Scientist: This site on a bacterial GIY-YIG domain-containing protein mixes helix, strand and loop, with greasy side chains lying among polar groups. How can a nanobody cover the former while satisfying the latter?

The target is: MAEMVETVDQAEPPTYQLLIQVAQPVTVTVGRLGPCSFPAGRYVYTGSARRNMAARLARHLSPHKLLHWHIDYLLTAPGVQVVGTRLFDEPECQINRNMPGEVLIPGFGSTDCQAGCGSHLKYLGV

The starting nanobody, numbered sequentially rather than by an antibody scheme, is: DVQLVESGGGLVQPGGSLRLSCAASGRTSSIYFMGWFRQAPGKEREFIGAIVWSGGTTYYALSEKGRFTISRDNSKNTLYLQMNSLRPEDTAVYYCAALARAYSSSGVFLLYWGQGTLVTVSS

The predicted pose of the binder on its target:
Amino acid sequence: MAEMVETVDQAEPPTYQLLIQVAQPVTVTVGRLGPCSFPAGRYVYTGSARRNMAARLARHLSPHKLLHWHIDYLLTAPGVQVVGTRLFDEPECQINRNMPGEVLIPGFGSTDCQAGCGSHLKYLGV
Amino acid sequence: DVQLVESGGGLVQPGGSLRLSCAASGRTSSIYFMGWFRQAPGKEREFIGAIVWSGGTTYYALSEKGRFTISRDNSKNTLYLQMNSLRPEDTAVYYCAALARAYSSSGVFLLYWGQGTLVTVSS
């Protein structure tokens, strides 16, 4: 009798981070947040997907999409690229609260946050 | 961890077809998905589509108009892009990318890039 292998890896992790490079300073109007300034450097955005994590990540990589989330406005700006991602089993707000970095844009990506994170986008510097 | 080599680019007439290949090597068991991007002269890099490696589900950019098909051959660790009804606007360097788990980190996936293959659509 095969003892074992409950494949914990068949379920997609619900939480992701986007590792983002901003090549030069850019000002972007982020929906209702209005004009936001993004200095050049590295950023991490924390989000979640309940289904089809690959579809969500592929959408973030696409430059041509309907703008629904705050992150969409940043990712479609000139000189902004996703350079990697991290996947986590832990809830989005837990991962975001543990992520170091500066909050430059209060309220970015945190409209539905129940943990009081302030922002799901962290600036890590150049 | 993962190395990607594109091939199959070249000169093709408008209306023609071309199939690009991307061979993956190294820690290929770590690949979560692979995809195609392109960059035309003077433009930013554009996502074309991707395939989830384990299940084969494909995703295409909304701007994709149905002329391109992504497929894979797992036995060769190779991603394909079939391009039909090519137009001069499709002239670009085509890049393969893989989202794969980094060797030294259990939770981190990184995007790995090939060097690109040039496709020129011209009469």
């Amino acid at each position: 009798m095969a003892e074992m292998v409950e494949t914990v890896d068949q379920a997609e992790p619900p939480t992701y981070q986007l590792l983002i490079q901003v090549a030069q300073p850019v000002t972007v109007t982020v929906g209702r947040l209005g004009p936001c300034s993004f200095p050049a450097g590295r950023y991490v955005y924390t989000g979640s997907a309940r289904r089809n994590m690959a579809a969500r990540l592929a959408r973030h990589l696409s430059p041509h999409k309907l703008l629904h989330w705050h992150i969409d406005y940043l990712l479609t700006a000139p000189g902004v690229q996703v350079v990697g991602t991290r996947l986590f089993d832990e809830p989005e707000c837990q991962i975001n609260r543990n992520m170091p970095g500066e909050v430059l844009i209060p309220g970015f990506g945190s409209t539905d946050c129940q943990a009081g994170c302030g922002s799901h986008l962290k600036y890590l510097g150049v | 961890d993962v190395q990607l080599v594109e091939s199959g680019g070249g000169l093709v007439q408008p209306g023609g077809s071309l199939r690009l290949s991307c061979a993956a090597s190294g820690r290929t068991s770590s690949i979560y998905f692979m995809g195609w991007f392109r960059q035309a002269p003077g433009k930013e890099r554009e996502f074309i589509g991707a395939i989830v490696w384990s299940g084969g589900t494909t995703y295409y950019a909304l701007s994709e108009k149905g002329r391109f098909t992504i497929s894979r051959d797992n036995s060769k660790n190779t991603l394909y892009l079939q391009m039909n009804s090519l137009r001069p606007e499709d002239t670009a360097v085509y890049y393969c990318a893989a989202l794969a788990r980094a060797y030294s980190s259990s939770g981190v996936f990184l995007l790995y890039w090939g060097q690109g293959t040039l496709v020129t659509v011209s009469s």

Colleague: It begins without a convincing binding mode. All structures and binding changes here are computational predictions, not measurements.

Scientist: What do Y59S in CDR2 and G107F in CDR3 do?

Colleague: The mutant is predicted to bind worse, so the start remains the running best. One loop loses a ring and another gains one, but neither design docks reliably enough for contacts to explain the result.

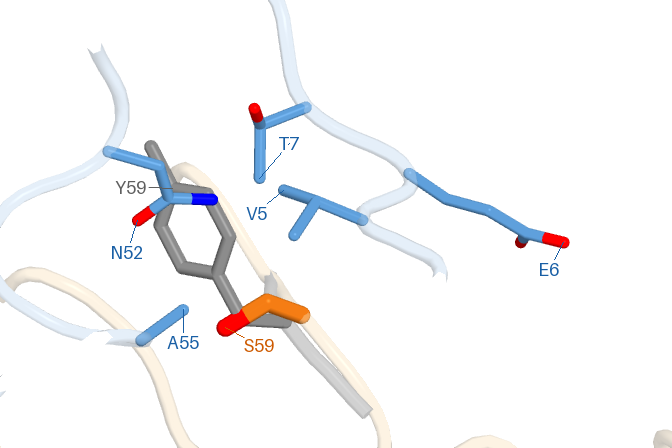
Y59S near target Asn52 and Ala55, with the old binder laid onto the new pose, the old side chain gray, the new orange and target residues blue. Dashes in these pictures mark polar contacts in a single prediction; the text follows the consensus of the predictions, so the two can differ.

Scientist: And G107Y with V108T?

Colleague: That is a large predicted gain, and the new running best. A defined pose appears, with binder Tyr107 resting against target Arg86 and Phe88 and forming a backbone hydrogen bond with target Leu87. Binder Thr108, which swaps a methyl for a hydroxyl, also meets that arginine. CDR3 now pairs with a target strand, though this comparison cannot divide the credit.

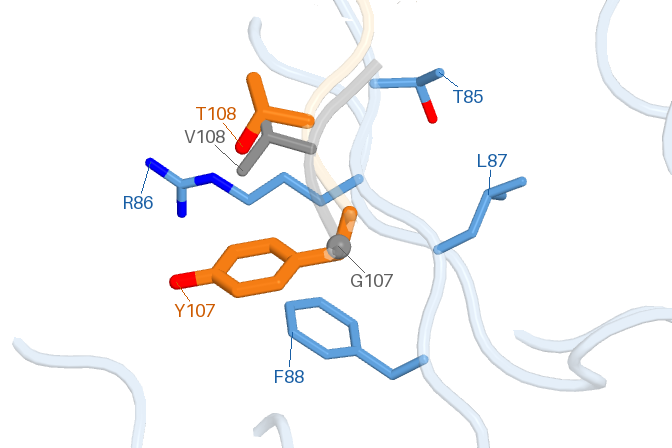
G107Y and V108T beside target Thr85 through Phe88.

Scientist: What about F33Y, G55S, L99V and Y107A?

Colleague: They come out far behind in the prediction, with no dependable pose. Previously, binder Phe33 covered target Leu57 and Leu61, and binder Leu99 met target Thr85. Disturbing those contacts or removing the binder's Tyr107 ring could each contribute.

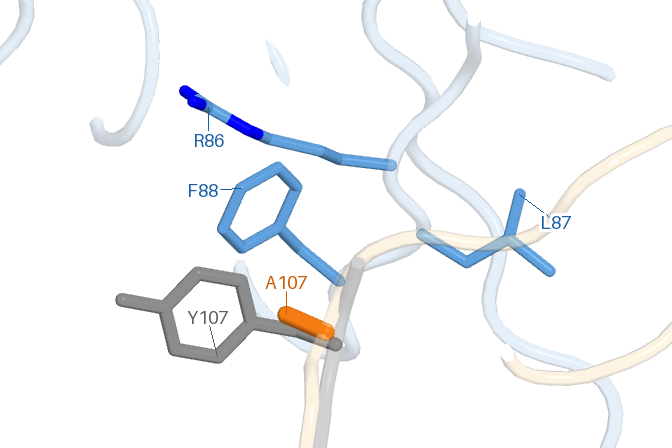
Y107A beside target Arg86, Leu87 and Phe88.

Scientist: Suppose we combine G55S, L99I, Y107W and F109L?

Colleague: That is expected to reduce affinity sharply. Binder Phe109 had lain against target Thr85 and Leu87, bonding backbone to backbone with the threonine. The mutant's placement is uncertain, perhaps because CDR3 needs particular shapes as well as hydrophobicity.

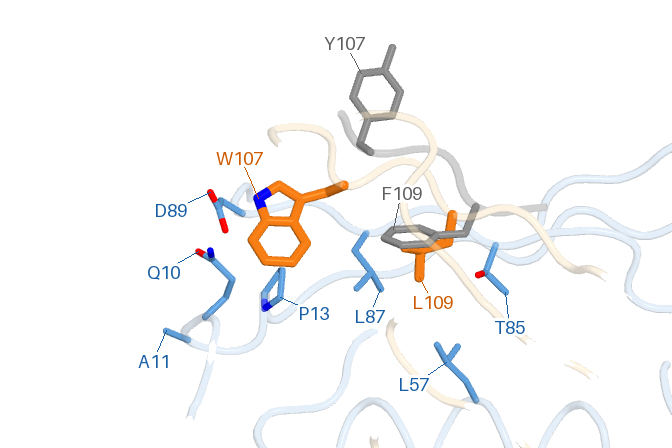
Y107W and F109L with target Leu57, Thr85 and Leu87.

Scientist: How does L111Q fare, in CDR3?

Colleague: It is predicted to bind more weakly. Binder Leu111 contacted target Val83 and paired with its backbone, whereas glutamine hydrogen-bonds to the backbone of target Gly84. The pose shifts, adding CDR1 contacts but losing framework ones, including binder Glu44 against target Pro78. The polar amide may favor a poorer alignment.

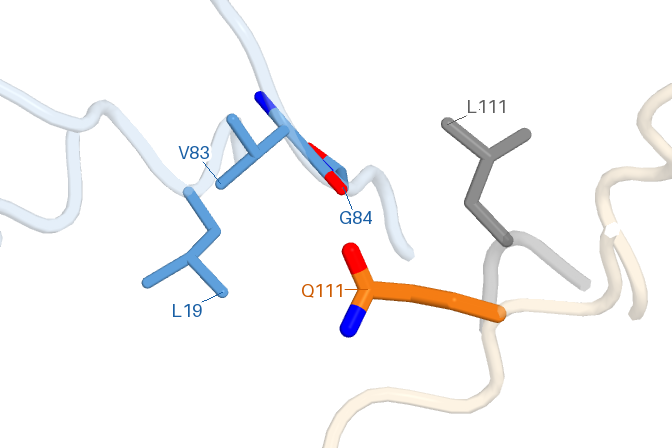
L111Q near target Val83 and Gly84, with the old binder laid onto the new pose.

Scientist: And Y107A with F109L?

Colleague: A large predicted loss follows. Both backbone hydrogen bonds survive, but alanine gives up target Arg86 and Phe88, while leucine keeps its packing only against target Leu87. Binder Leu99 also loses target Thr85. Backbone pairing alone seems insufficient.

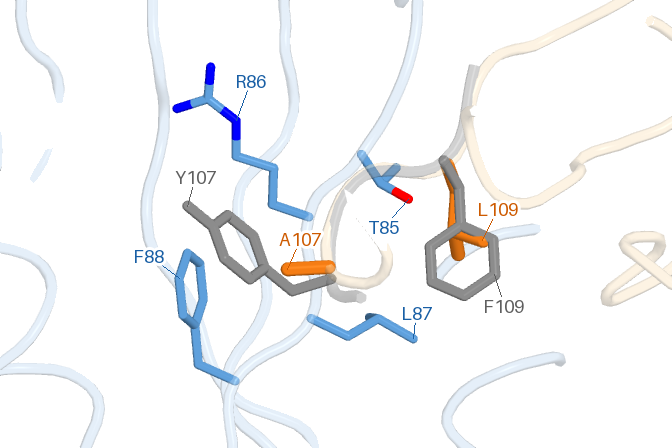
F109L and Y107A along target Thr85 through Phe88.

Scientist: What does G55S do alone?

Colleague: It comes out behind in the prediction. Binder Gly55 in CDR2 only grazed target Glu6, and serine finds no lasting partner. Binder Leu62 also loses target Lys65. The contacts explain little, though glycine's flexibility may suit this loop.

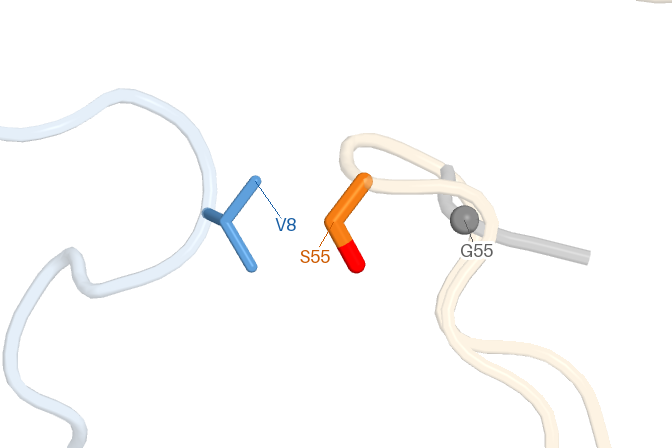
G55S with target Val8.

Scientist: How about V52M with L111Y?

Colleague: The pair is predicted to bind far worse and has no reliable pose. Binder Val52 in CDR2 had skimmed target Ala54, while binder Leu111 held target Val83. Both replacements are larger and tyrosine adds a hydroxyl, but either edit could be responsible.

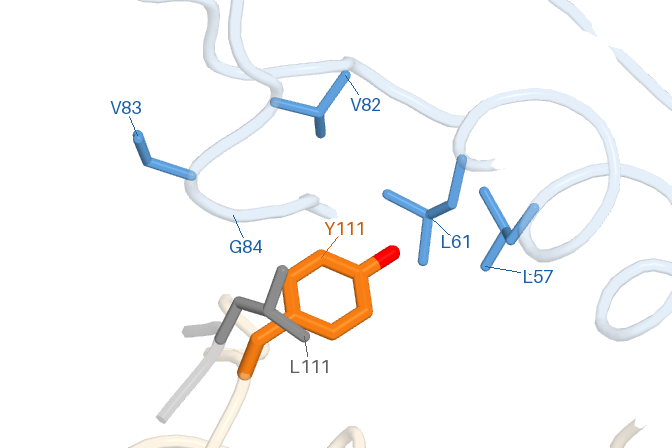
L111Y with target Leu61, Val82 and Val83.

Scientist: And F109L by itself?

Colleague: It is expected to reduce affinity greatly, leaving no trustworthy pose. Branched leucine apparently cannot replace the flat ring over target Thr85 and Leu87. This edit could suffice to explain the losses of the earlier mutants containing it.

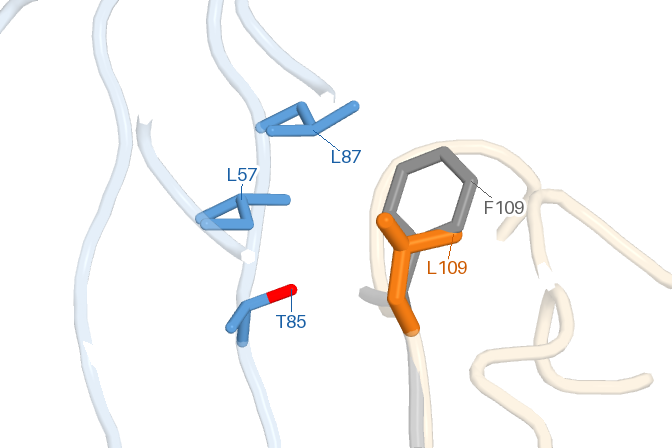
F109L with target Leu57, Thr85 and Leu87.

Scientist: What happens with Y32W, G55R, T108Q and F109L?

Colleague: This mutant falls far behind in the prediction, its docking unresolved. Binder Tyr32 in CDR1 had hydrogen-bonded to target Glu12 and the backbone of target Ala54. Tryptophan lacks its hydroxyl, but with F109L present, the other edits cannot be judged.

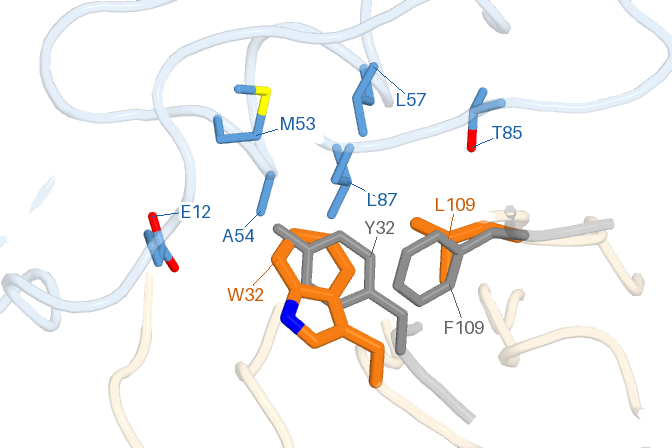
Y32W and F109L with target Glu12, Ala54, Thr85 and Leu87.

Scientist: What about F33P, in CDR1?

Colleague: It is predicted to bind much more weakly. The ring covered target Leu57 and Leu61 on the helix, while proline merely brushes target Ala54. The pose shifts, parting binder Phe47 from target Leu61 and breaking binder Tyr59's hydrogen bond to target Asn52. Lost hydrophobic cover and a constrained backbone may both matter.

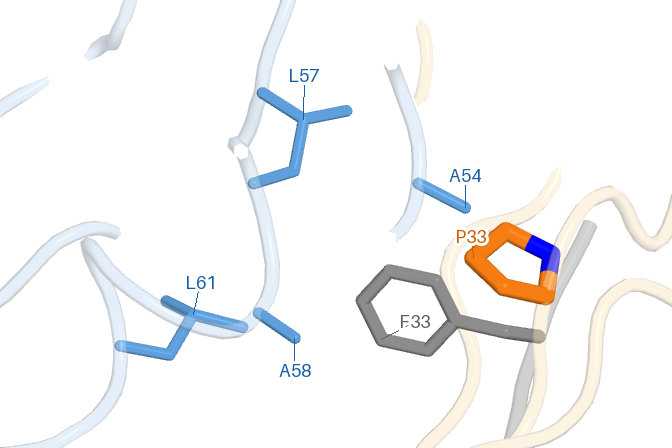
F33P beside target Ala54, Leu57 and Leu61.

Scientist: And Y107D?

Colleague: That is expected to enhance affinity, and it joins Thr108 in the running best. Aspartate keeps the backbone bond to target Leu87 and contact with target Phe88, but not the packing against target Arg86. Binder Tyr32 also loses its bond to target Ala54, so the contacts don't explain the gain. A negative charge near the arginine may help, although no salt bridge appears.

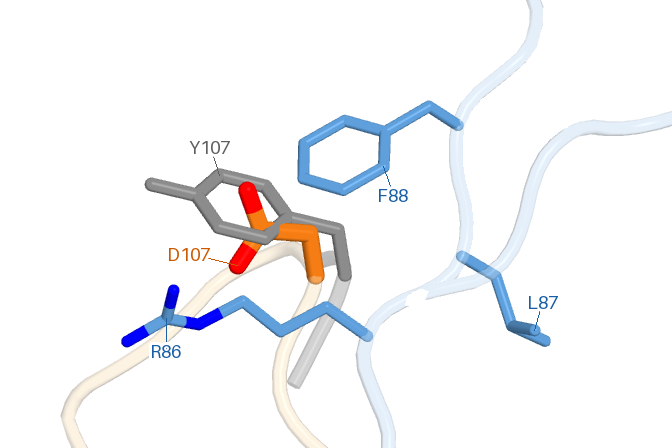
Y107D beside target Arg86, Leu87 and Phe88.

Scientist: What does L110K do on that background?

Colleague: It brings a large predicted loss and no clear pose. Binder Leu110 in CDR3 only lightly touched target Leu19, Val83 and Gly84. Even so, a charge beside that nonpolar patch may shed water without finding a partner.

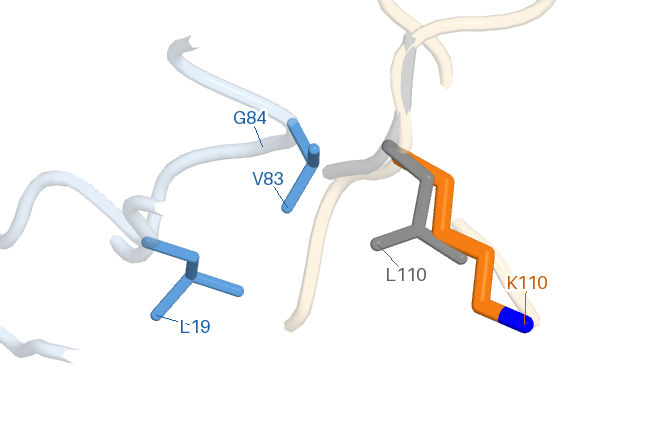
L110K near target Leu19, Val83 and Gly84, with the mutant laid onto the earlier pose.

Scientist: And Y32R, F33I, T108N and L111N together?

Colleague: They are predicted to bind far worse, in a different pose. Binder Arg32 leaves target Leu57 and forms a salt bridge with target Asp89, while binder Ile33 trades the helix leucines for target Ala54 and Leu87. Binder Asn108 scarcely reaches target Arg86, and binder Asn111 bonds to target Thr85 instead of Val83. The new polar bonds apparently cannot repay the lost fit.

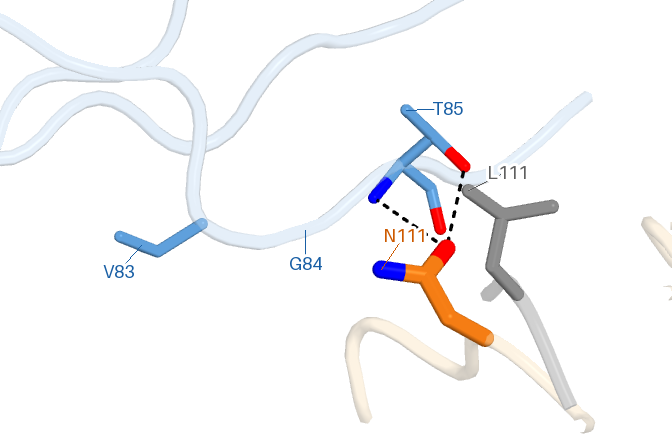
L111N near target Val83, Gly84 and Thr85, with the old binder laid onto the new pose.

Scientist: How does S105D fare?

Colleague: It comes out far behind in the prediction. Binder Ser105 in CDR3 had no persistent target contact, and aspartate just grazes target Arg86. The contacts don't account for the loss.

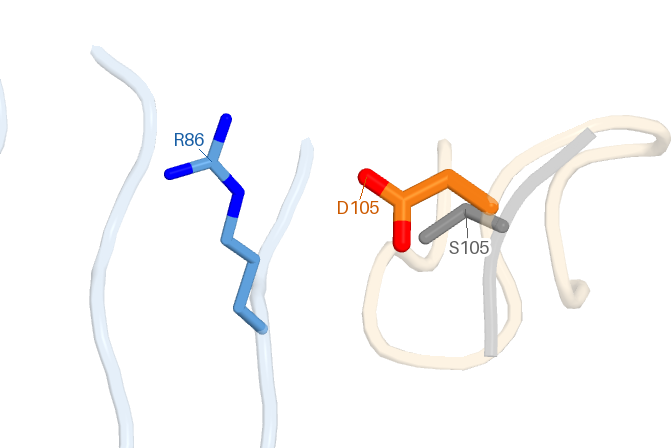
S105D with target Arg86.

Scientist: What about Y103S, S104Y, S105D and L111F?

Colleague: This mutant is predicted to bind more tightly, and all four edits enter the running best. Binder Phe111 keeps leucine's packing and backbone bond with target Val83 and also reaches target Leu61 and Val82. A nonpolar ring bridging strand and helix plausibly helps, but it is not tested alone. The other three positions make no lasting target contact before or after, and S105D's effect may depend on its neighbors.

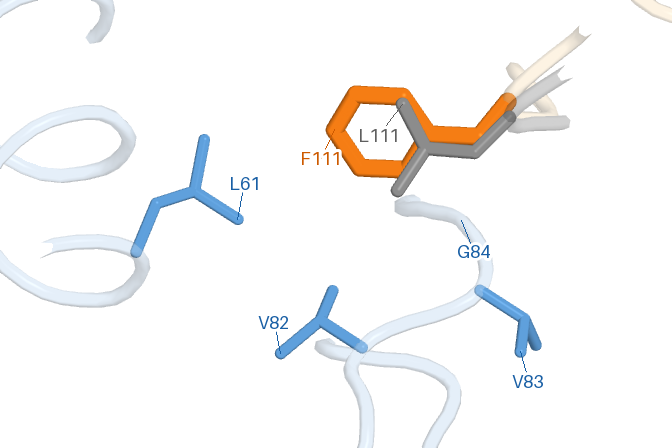
L111F with target Leu61, Val82 and Val83.

Scientist: And F33M, Y59I, T108N and F109H?

Colleague: The predicted loss is large, and the pose becomes uncertain. Binder Tyr59 had bonded to target Asn52 and covered target Ala54, Ala55 and Ala58. Its ring goes along with two interface phenylalanines and binder Thr108, probably weakening the hold on both helix and strand.

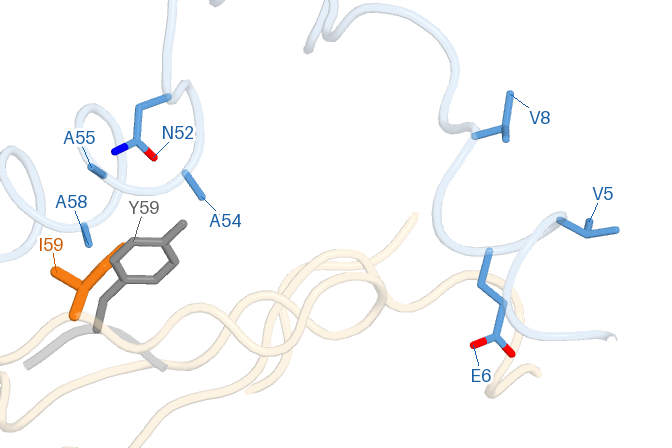
Y59I with target Asn52, Ala54, Ala55 and Ala58.

Scientist: What does T108V do?

Colleague: Restoring valine is expected to reduce affinity sharply. In the running best, binder Thr108 both touches and hydrogen-bonds to target Arg86, whereas valine settles against target Leu19 and Gly84. The shifted pose gains a salt bridge from binder Asp107 to that arginine, but binder Phe33 loses target Leu61, and binder Glu44 loses target Pro78 and Gly79. Since threonine and valine are similar in size, the hydroxyl probably helps set the alignment.

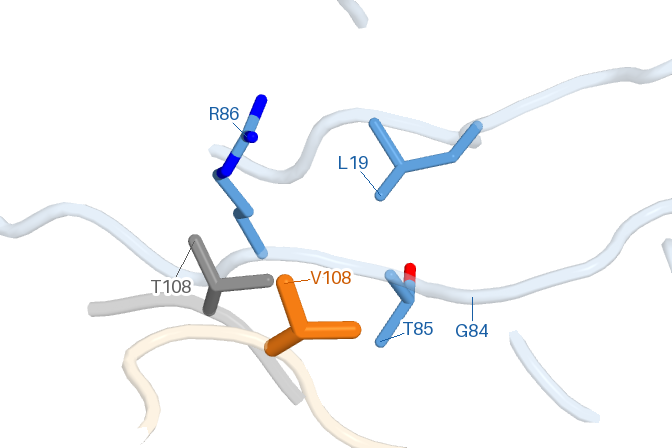
T108V with target Leu19, Gly84 and Arg86.

Scientist: Which design is best overall?

Colleague: The one carrying Y103S, S104Y, S105D, G107D, V108T and L111F. It has a confidently modelled interface and is predicted to bind far better than the start.

Its sequence is: DVQLVESGGGLVQPGGSLRLSCAASGRTSSIYFMGWFRQAPGKEREFIGAIVWSGGTTYYALSEKGRFTISRDNSKNTLYLQMNSLRPEDTAVYYCAALARASYDSDTFLFYWGQGTLVTVSS

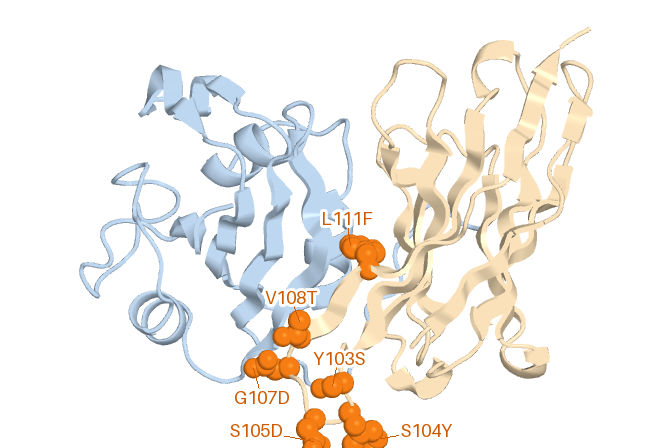
The final complex, with the target pale blue, the binder pale orange and side chains that differ from the start as orange spheres.

Scientist: So what does this target want from a binder?

Colleague: The predictions favor a CDR3 whose backbone pairs with the target strand, with binder positions 107, 109 and 111 facing target Leu87, Thr85 and Val83. Along that loop they prefer aspartate over tyrosine at 107, threonine at 108, phenylalanine at 109, leucine over lysine at 110, and a nonpolar side chain, probably phenylalanine, at 111.

The target helix is covered by aromatics: binder Phe33, the best supported, together with Tyr32, Phe37, Phe47 and Tyr59. The predictions also favor keeping binder Gly55. They argue against removing the binder's rings at 33 and 109, placing charge or amides beside the nonpolar patch at target Val83, and trading the established packing for a new salt bridge.